# Nanobody mutations against an AlpA family phage regulatory protein

A helical leucine near the C-terminus of the target, an AlpA family phage regulatory protein from Alteromonas, lay among side chains from the starting nanobody's CDR1 and CDR3 loops. All structures and binding outcomes described here were computed rather than measured.

Target sequence: MTHIPHLKILRKSEVAETLGISLSGVREKTVHGLLPPFISLGPKKIGYLSHEIQAVISALSVGQGDEEIRKLISELVGKRKQYSEAITQSLFRPVGAEL

Starting nanobody: QVQLQESGGGLVQPGGSLTLSCAASGYTDGILVTGWFRQAPGKENEGVAAISIITGKTTYADSVKGRFTISRDNAKDTVYLRMNSLKPEDTAIYYCASISYRASIGKLTRYWGQGTQVTVSS

In silico complex, binder last:
């Protein structure tokens, strides 16, 4: 059974505030694979998945280094396929079915 | 709130092609997946195609695989359904739908438009 995480989208500024770093810091960490890849929300709009950001914060809080964080991010990205498929199937459920 | 507006429906001969458009407006930042379903008279809704904003992956019903293509214009909030090799059984009202995250209530919500008629007949 595929669990869909509690999906919440954070804007770049919210990620910066949560991590206590600058907007350029969020960009740099993302480029170097130390934050999860953002998703495109539209023209010049990006977002981050909150549960993925929280996983990185948890890893940092226990002292995990860059390589452990990159491995964590690889696992988080791999899980996107599973719950994205579940969300897609919810789109096709009969009218009135709960999501 | 998200508003979805379909366009591009019409009358076409068997074997013909049509492209449907779904323009999203309002609070589109939370859209996670957009897709199409259809309803023919006397039948239940049938999911047709979807595209995930999270992964970019496309999904199709078996009845349309190889004939229909869903795509997203990243520069616009617009999703397209290109329908080739149309058959009379494709006749239906086609609805665009999305699953979006609503931050105000912290949950996923389904939205859909008013529909566009596609009629395949000689």
């Amino acid at each position: 059974m595929t669990h869909i995480p509690h999906l919440k989208i954070l804007r770049k500024s919210e990620v910066a505030e949560t991590l206590g770093i600058s907007l350029s810091g969020v960009r740099e960490k993302t480029v170097h694979g130390l934050l999860p890849p953002f998703i495109s929300l539209g023209p010049k709009k990006i977002g981050y998945l909150s549960h993925e950001i929280q996983a990185v914060i948890s890893a940092l809080s226990v002292g995990q280094g860059d390589e452990e964080i990159r491995k964590l991010i690889s696992e988080l990205v791999g899980k996107r396929k599973q719950y994205s498929e579940a969300i897609t199937q919810s789109l096709f459920r009969p009218v009135g079915a709960e999501l | 709130q998200v508003q979805l507006q379909e366009s591009g429906g019409g009358l076409v001969q068997p074997g013909g092609s049509l492209t449907l458009s779904c323009a999203a407006s309002g609070y589109t930042d939370g859209i996670l997946v957009t897709g199409w379903f259809r309803q023919a008279p006397g039948k239940e809704n049938e999911g047709v195609a979807a595209i995930s904003i999270i992964t970019g992956k496309t999904t199709y019903a078996d009845s349309v695989k190889g004939r229909f293509t869903i795509s997203r214009d990243n520069a616009k909030d617009t999703v397209y359904l290109r329908m080739n090799s149309l058959k009379p059984e494709d006749t239906a009202i086609y609805y665009c739908a999305s699953i979006s995250y609503r931050a105000s209530i912290g949950k996923l919500t389904r939205y859909w438009g008013q529909g566009t008629q596609v009629t395949v007949s000689s």

A script chose each mutation and applied it to the incumbent, the best design up to that point. Residues are numbered sequentially along each chain, not by an antibody scheme.

## Isoleucine 99 to threonine

The binder's Ile99, in CDR3, packed against that leucine, the target's Leu91, and its neighbours Ile87, Ser90 and Leu99. The threonine design was predicted to be a far weaker binder than the incumbent. It could not be placed reliably, perhaps because a smaller, polar side chain covered this largely hydrophobic patch poorly.

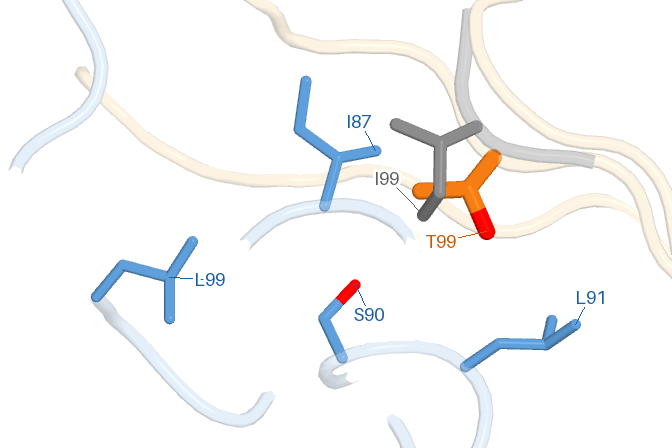
Isoleucine 99 (gray, old) to threonine (orange, new), with the target's Ile87, Ser90, Leu91 and Leu99 in blue. In every panel, a dashed line is a polar contact in that particular model; a bond that most other predictions lack is treated as absent in the text.

## Threonine 59 to isoleucine

In CDR2, Thr59 rested against the target's Thr88. Isoleucine, compared with the incumbent, produced looser predicted binding. No dependable pose emerged, so it remained unclear whether the added bulk or the lost hydroxyl was responsible.

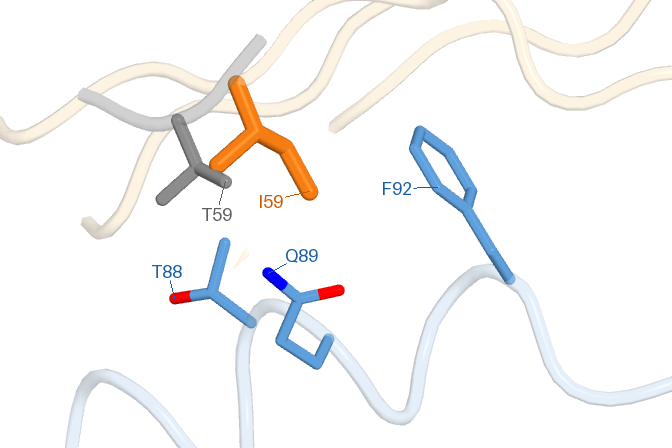
Threonine 59 to isoleucine, with the target's Thr88, Gln89 and Phe92.

## Leucine 108 to valine

Leu108 of CDR3 only grazed the target's Ile87 and Leu99. The valine design was expected to bind more weakly than the incumbent. Its placement was uncertain, but a shorter side chain, branched next to the backbone, may have lacked the reach this position needed.

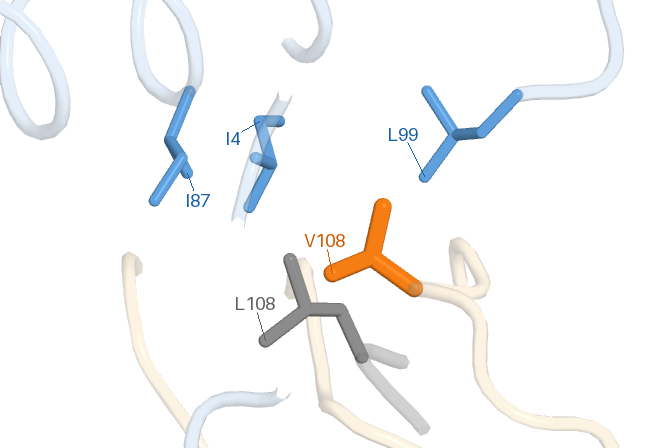
Leucine 108 to valine, with the target's Ile4, Ile87 and Leu99.

## Threonine 109 to tyrosine

Thr109, also in CDR3, brushed the target's Leu99. With tyrosine in its place, predicted affinity fell sharply. The design found no settled pose, possibly because the aromatic ring was too large for the space.

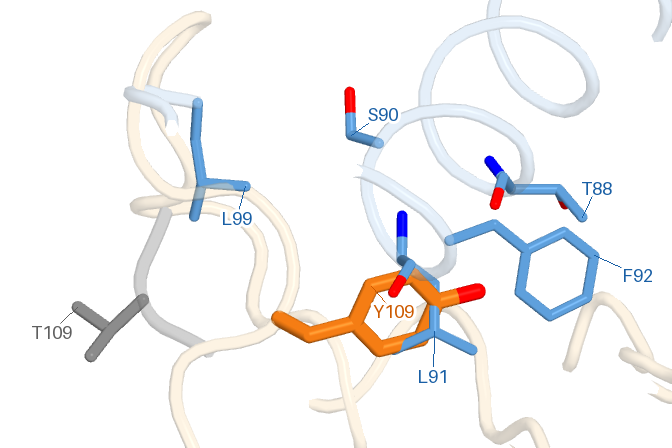
Threonine 109 to tyrosine, laid onto the incumbent's pose, with the target's Thr88, Ser90, Leu91, Phe92 and Leu99.

## Alanine 103 to glutamate

Ala103 of CDR3 had no consistent contact with the target. The glutamate design was the stronger predicted binder and became the incumbent. Glu103 lay against the target's Lys8 and formed a salt bridge with it, suggesting that a longer, acidic side chain reached a charge that alanine could not use. Elsewhere, the binder's Asp29, Ile54 and Arg110 gained packing on the target's Leu41, Ile39 and Leu91, respectively.

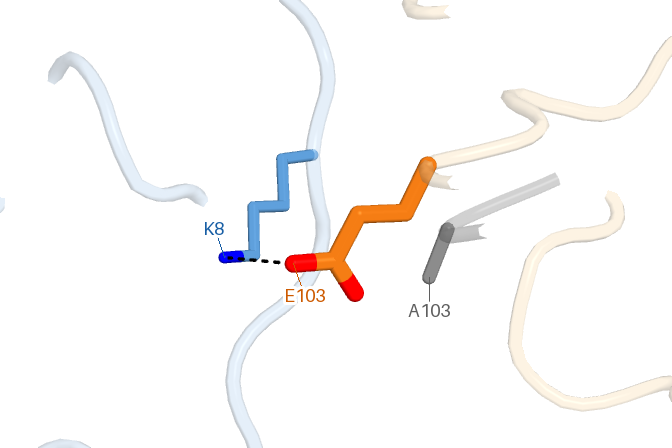
Alanine 103 to glutamate, with the target's Lys8.

## Tyrosine 101 to lysine

The ring of Tyr101, in CDR3, lay against the target's Leu7 and Lys8. Lysine produced looser predicted binding than the incumbent. It still touched Leu7 and hydrogen-bonded to that residue's backbone, but no longer packed on Lys8, and contacts shifted elsewhere, including the loss of the binder's Thr59 from the target's Thr88. A positive charge probably suited the neighbourhood of Lys8 less well than a neutral ring.

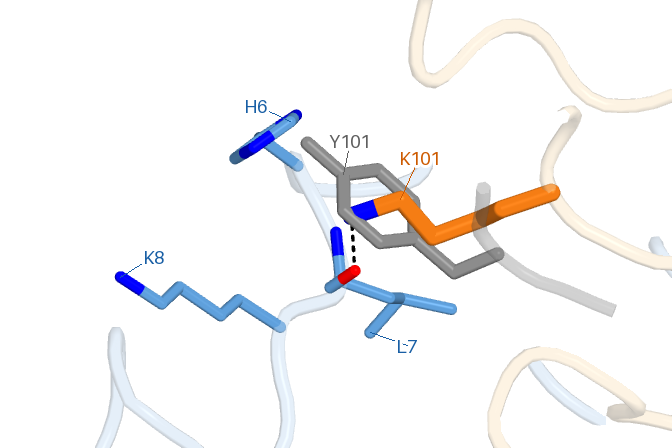
Tyrosine 101 to lysine, with the target's His6, Leu7 and Lys8.

## Isoleucine 99 to tyrosine

The binder's Ile99 still covered the target's Ile87, Ser90, Leu91 and Leu99. The tyrosine design was expected to bind more weakly than the incumbent. Tyr99 kept those partners and added hydrogen bonds to the target's backbone at Ser90 and Ala97, while the binder's Arg110 lost its packing on the target's Leu99. Taken with the threonine result, this suggested a preference for a medium-sized aliphatic side chain that extra hydrogen bonds did not offset.

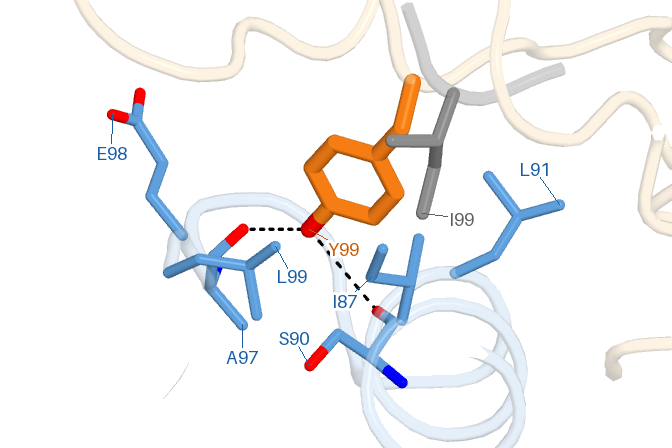
Isoleucine 99 to tyrosine, with the target's Ile87, Ser90, Leu91, Ala97, Glu98 and Leu99.

## Leucine 32 to tyrosine

Leu32 of CDR1 packed against the target's Leu7 and Ile9. With tyrosine, predicted affinity was roughly maintained, and the incumbent stayed. The ring additionally reached the target's Leu49 and Ile87, but in CDR2, although Ser52 and Ile53 gained contacts, Ile54, Thr55 and Thr59 lost some. The gains and losses may have cancelled.

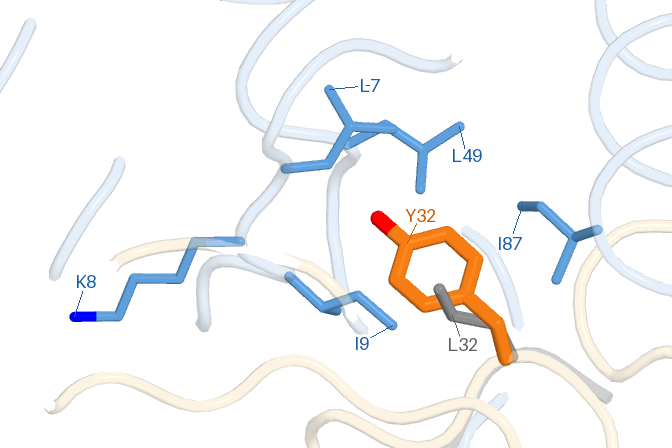
Leucine 32 to tyrosine, with the target's Leu7, Lys8, Ile9, Leu49 and Ile87.

## Arginine 110 to serine

Arg110 of CDR3 hydrogen-bonded to the target's backbone at Leu91, Arg93 and Pro94, and packed against its Leu91, Arg93 and Leu99. The serine design was predicted to be much the weaker binder. It had no reliable pose. Arginine can donate hydrogen bonds to several backbone carbonyls at once, and a short hydroxyl side chain presumably could not span them.

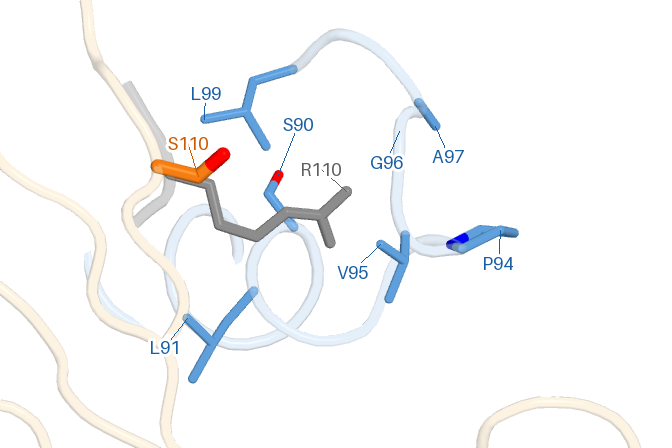
Arginine 110 to serine, laid onto the incumbent's pose, with the target's Ser90, Leu91, Pro94, Val95 and Leu99 among the residues drawn.

## Arginine 110 to valine

Valine was next substituted for the same arginine, which held the target's backbone just beyond the helix. This produced far looser predicted binding than the incumbent. Again no pose was trustworthy. Since neither a small polar nor a small hydrophobic residue served, arginine's length and hydrogen-bonding group were probably what mattered.

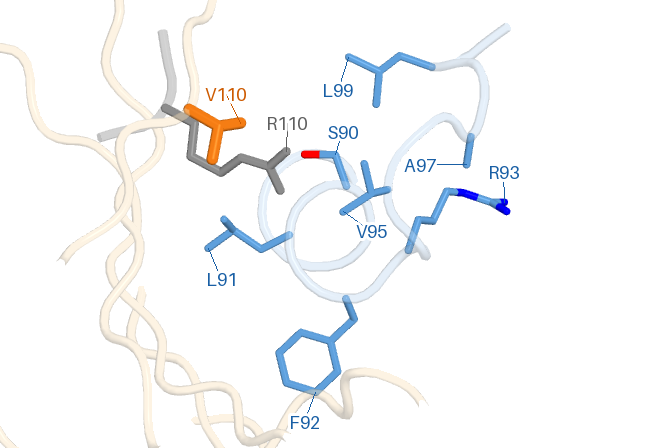
Arginine 110 to valine, with the target's Ser90, Leu91, Phe92, Arg93 and Leu99 among the residues drawn.

## Glycine 35 to threonine

Gly35 of CDR1 made only glancing contact with the target's Leu91. The threonine design was expected to bind far more weakly than the incumbent. It could not be positioned with confidence. Having no side chain, glycine may have left room for Leu91 that threonine filled.

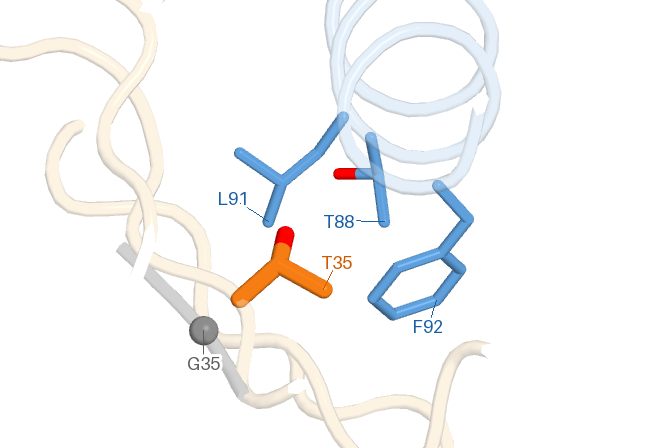
Glycine 35 to threonine, laid onto the incumbent's pose, with the target's Thr88, Leu91 and Phe92.

## Threonine 109 to valine

The binder's Thr109 lay at the margin of the target's Leu99. Valine left predicted affinity about unchanged and was not carried forward. It made the same faint contact, though the binder's Thr59 slipped off the target's Thr88. Valine resembles threonine in shape, so size, rather than the hydroxyl, seemed to explain the contrast with tyrosine.

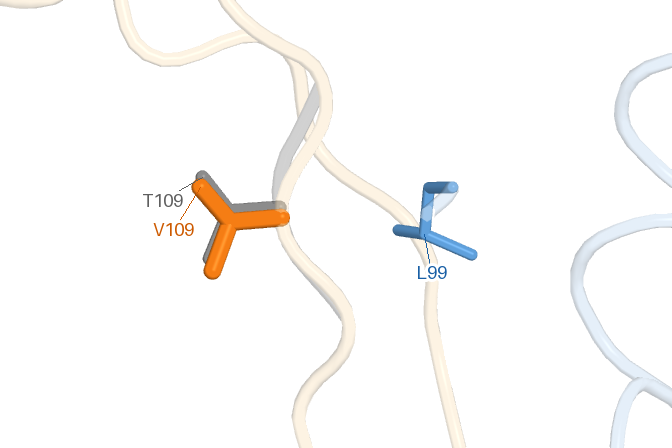
Threonine 109 to valine, with the target's Leu99.

## Serine 98 to alanine

Ser98 of CDR3 skimmed the target's Leu91. The alanine design was predicted to be neither clearly stronger nor weaker, and the incumbent was retained. Ala98 touched Leu91 just as lightly, while the binder's Ile99 lost contact with the target's Ser90. The hydroxyl apparently contributed little.

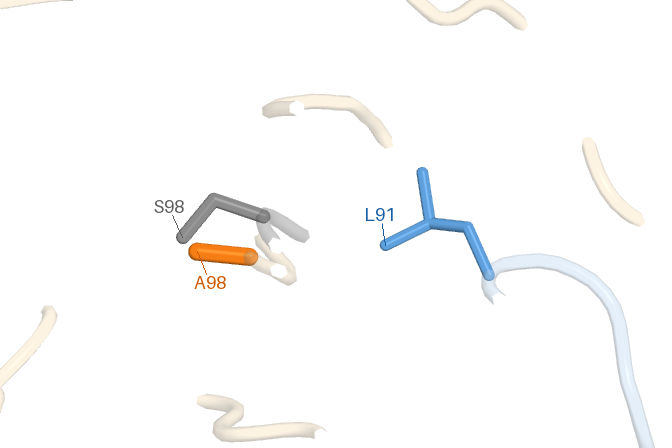
Serine 98 to alanine, with the target's Leu91.

## Glycine 30 to serine

Gly30 of CDR1 lay just within reach of the target's Ile9. Serine produced roughly equivalent predicted binding and was not kept. It made no lasting contact, although the binder's Leu108 settled against the target's Ile87. The position appeared peripheral enough to tolerate a small side chain.

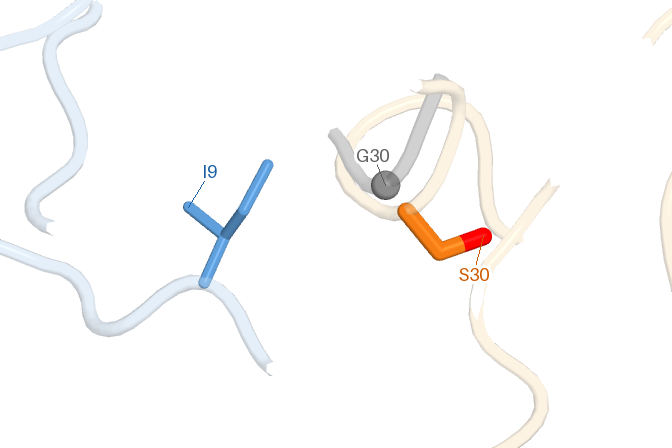
Glycine 30 to serine, with the target's Ile9.

## Lysine 107 to arginine

Lys107 of CDR3 had no regular partner on the target. The arginine design was expected to bind more tightly and became the incumbent, with Glu103 retained. Arg107 likewise made no persistent contact, and the only gain was distant, between the framework's Asn74 and the target's Gly42. The contacts did not explain the result.

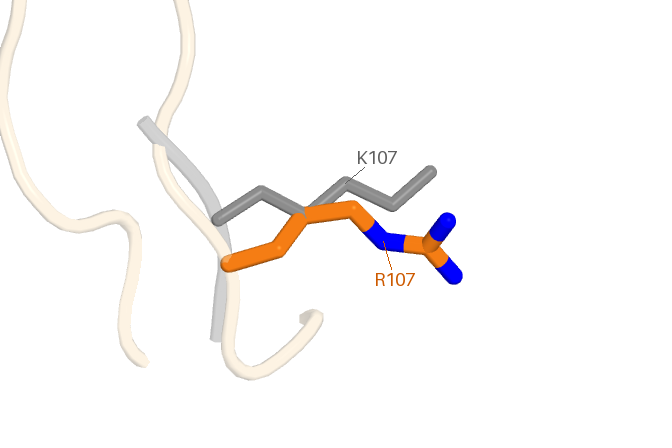
Lysine 107 to arginine, with no target residue close enough to be drawn.

## Leucine 108 to glutamate

In the new incumbent, Leu108 lightly touched the target's Ile4, Leu7 and Leu99. With glutamate, predicted affinity improved, and the mutation was kept. Glu108 hydrogen-bonded to the target's His6 and the backbone of its Leu7, and packed against His6 and Ile87. The binder's Thr55 also gained a hydrogen bond to the target's Ser84, while the binder's Ile54 and Arg110 shed some contacts. A long side chain with a polar tip probably reached partners that neither leucine nor valine could hydrogen-bond to.

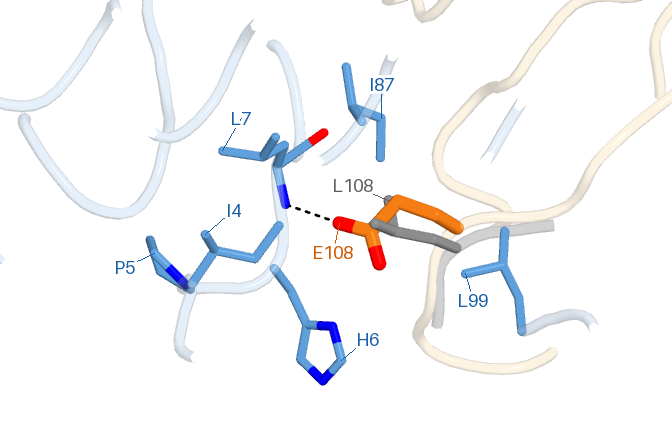
Leucine 108 to glutamate, with the target's Ile4, Pro5, His6, Leu7, Ile87 and Leu99.

## What the target wants from a binder

The best design combined alanine 103 to glutamate, lysine 107 to arginine and leucine 108 to glutamate. It was predicted to bind far better than the starting nanobody, although its interface was modelled with only moderate confidence.

Final nanobody: QVQLQESGGGLVQPGGSLTLSCAASGYTDGILVTGWFRQAPGKENEGVAAISIITGKTTYADSVKGRFTISRDNAKDTVYLRMNSLKPEDTAIYYCASISYRESIGRETRYWGQGTQVTVSS

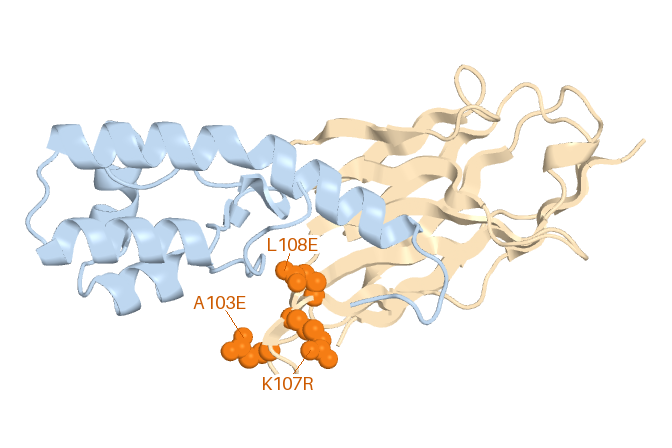
The whole final complex, with the target pale blue, the binder pale orange and the side chains that differ from the start as orange spheres.

The predictions favored a close hydrophobic fit around the target's Ile87 and Leu91, supplied by the binder's Val33, Ala97 and Ile99, with glycine kept at position 35. Beside this core they favored arginine at position 110, bonded to the target's backbone at Leu91, Arg93 and Pro94. The binder's Asp29 paired with the target's Arg11 and Lys45, and CDR2 lay along the target's helix from Arg80 to Phe92, where threonine was preferred to isoleucine at binder position 59.

Near the target's N-terminus, the predictions favored glutamates at binder positions 103 and 108, facing Lys8 and His6, with tyrosine at 101. Arginine was preferred at 107 and, in the final model, hydrogen-bonded to the backbone of the target's Leu99, though that bond was not seen when the mutation was first made.

Binder positions 30, 32, 98 and 109 each tolerated a substitution without predicted gain. The predictions disfavored short side chains at 108 and 110, added bulk at 35, an aromatic ring at 109, a positive charge at 101, and either a smaller polar or a larger aromatic residue at 99.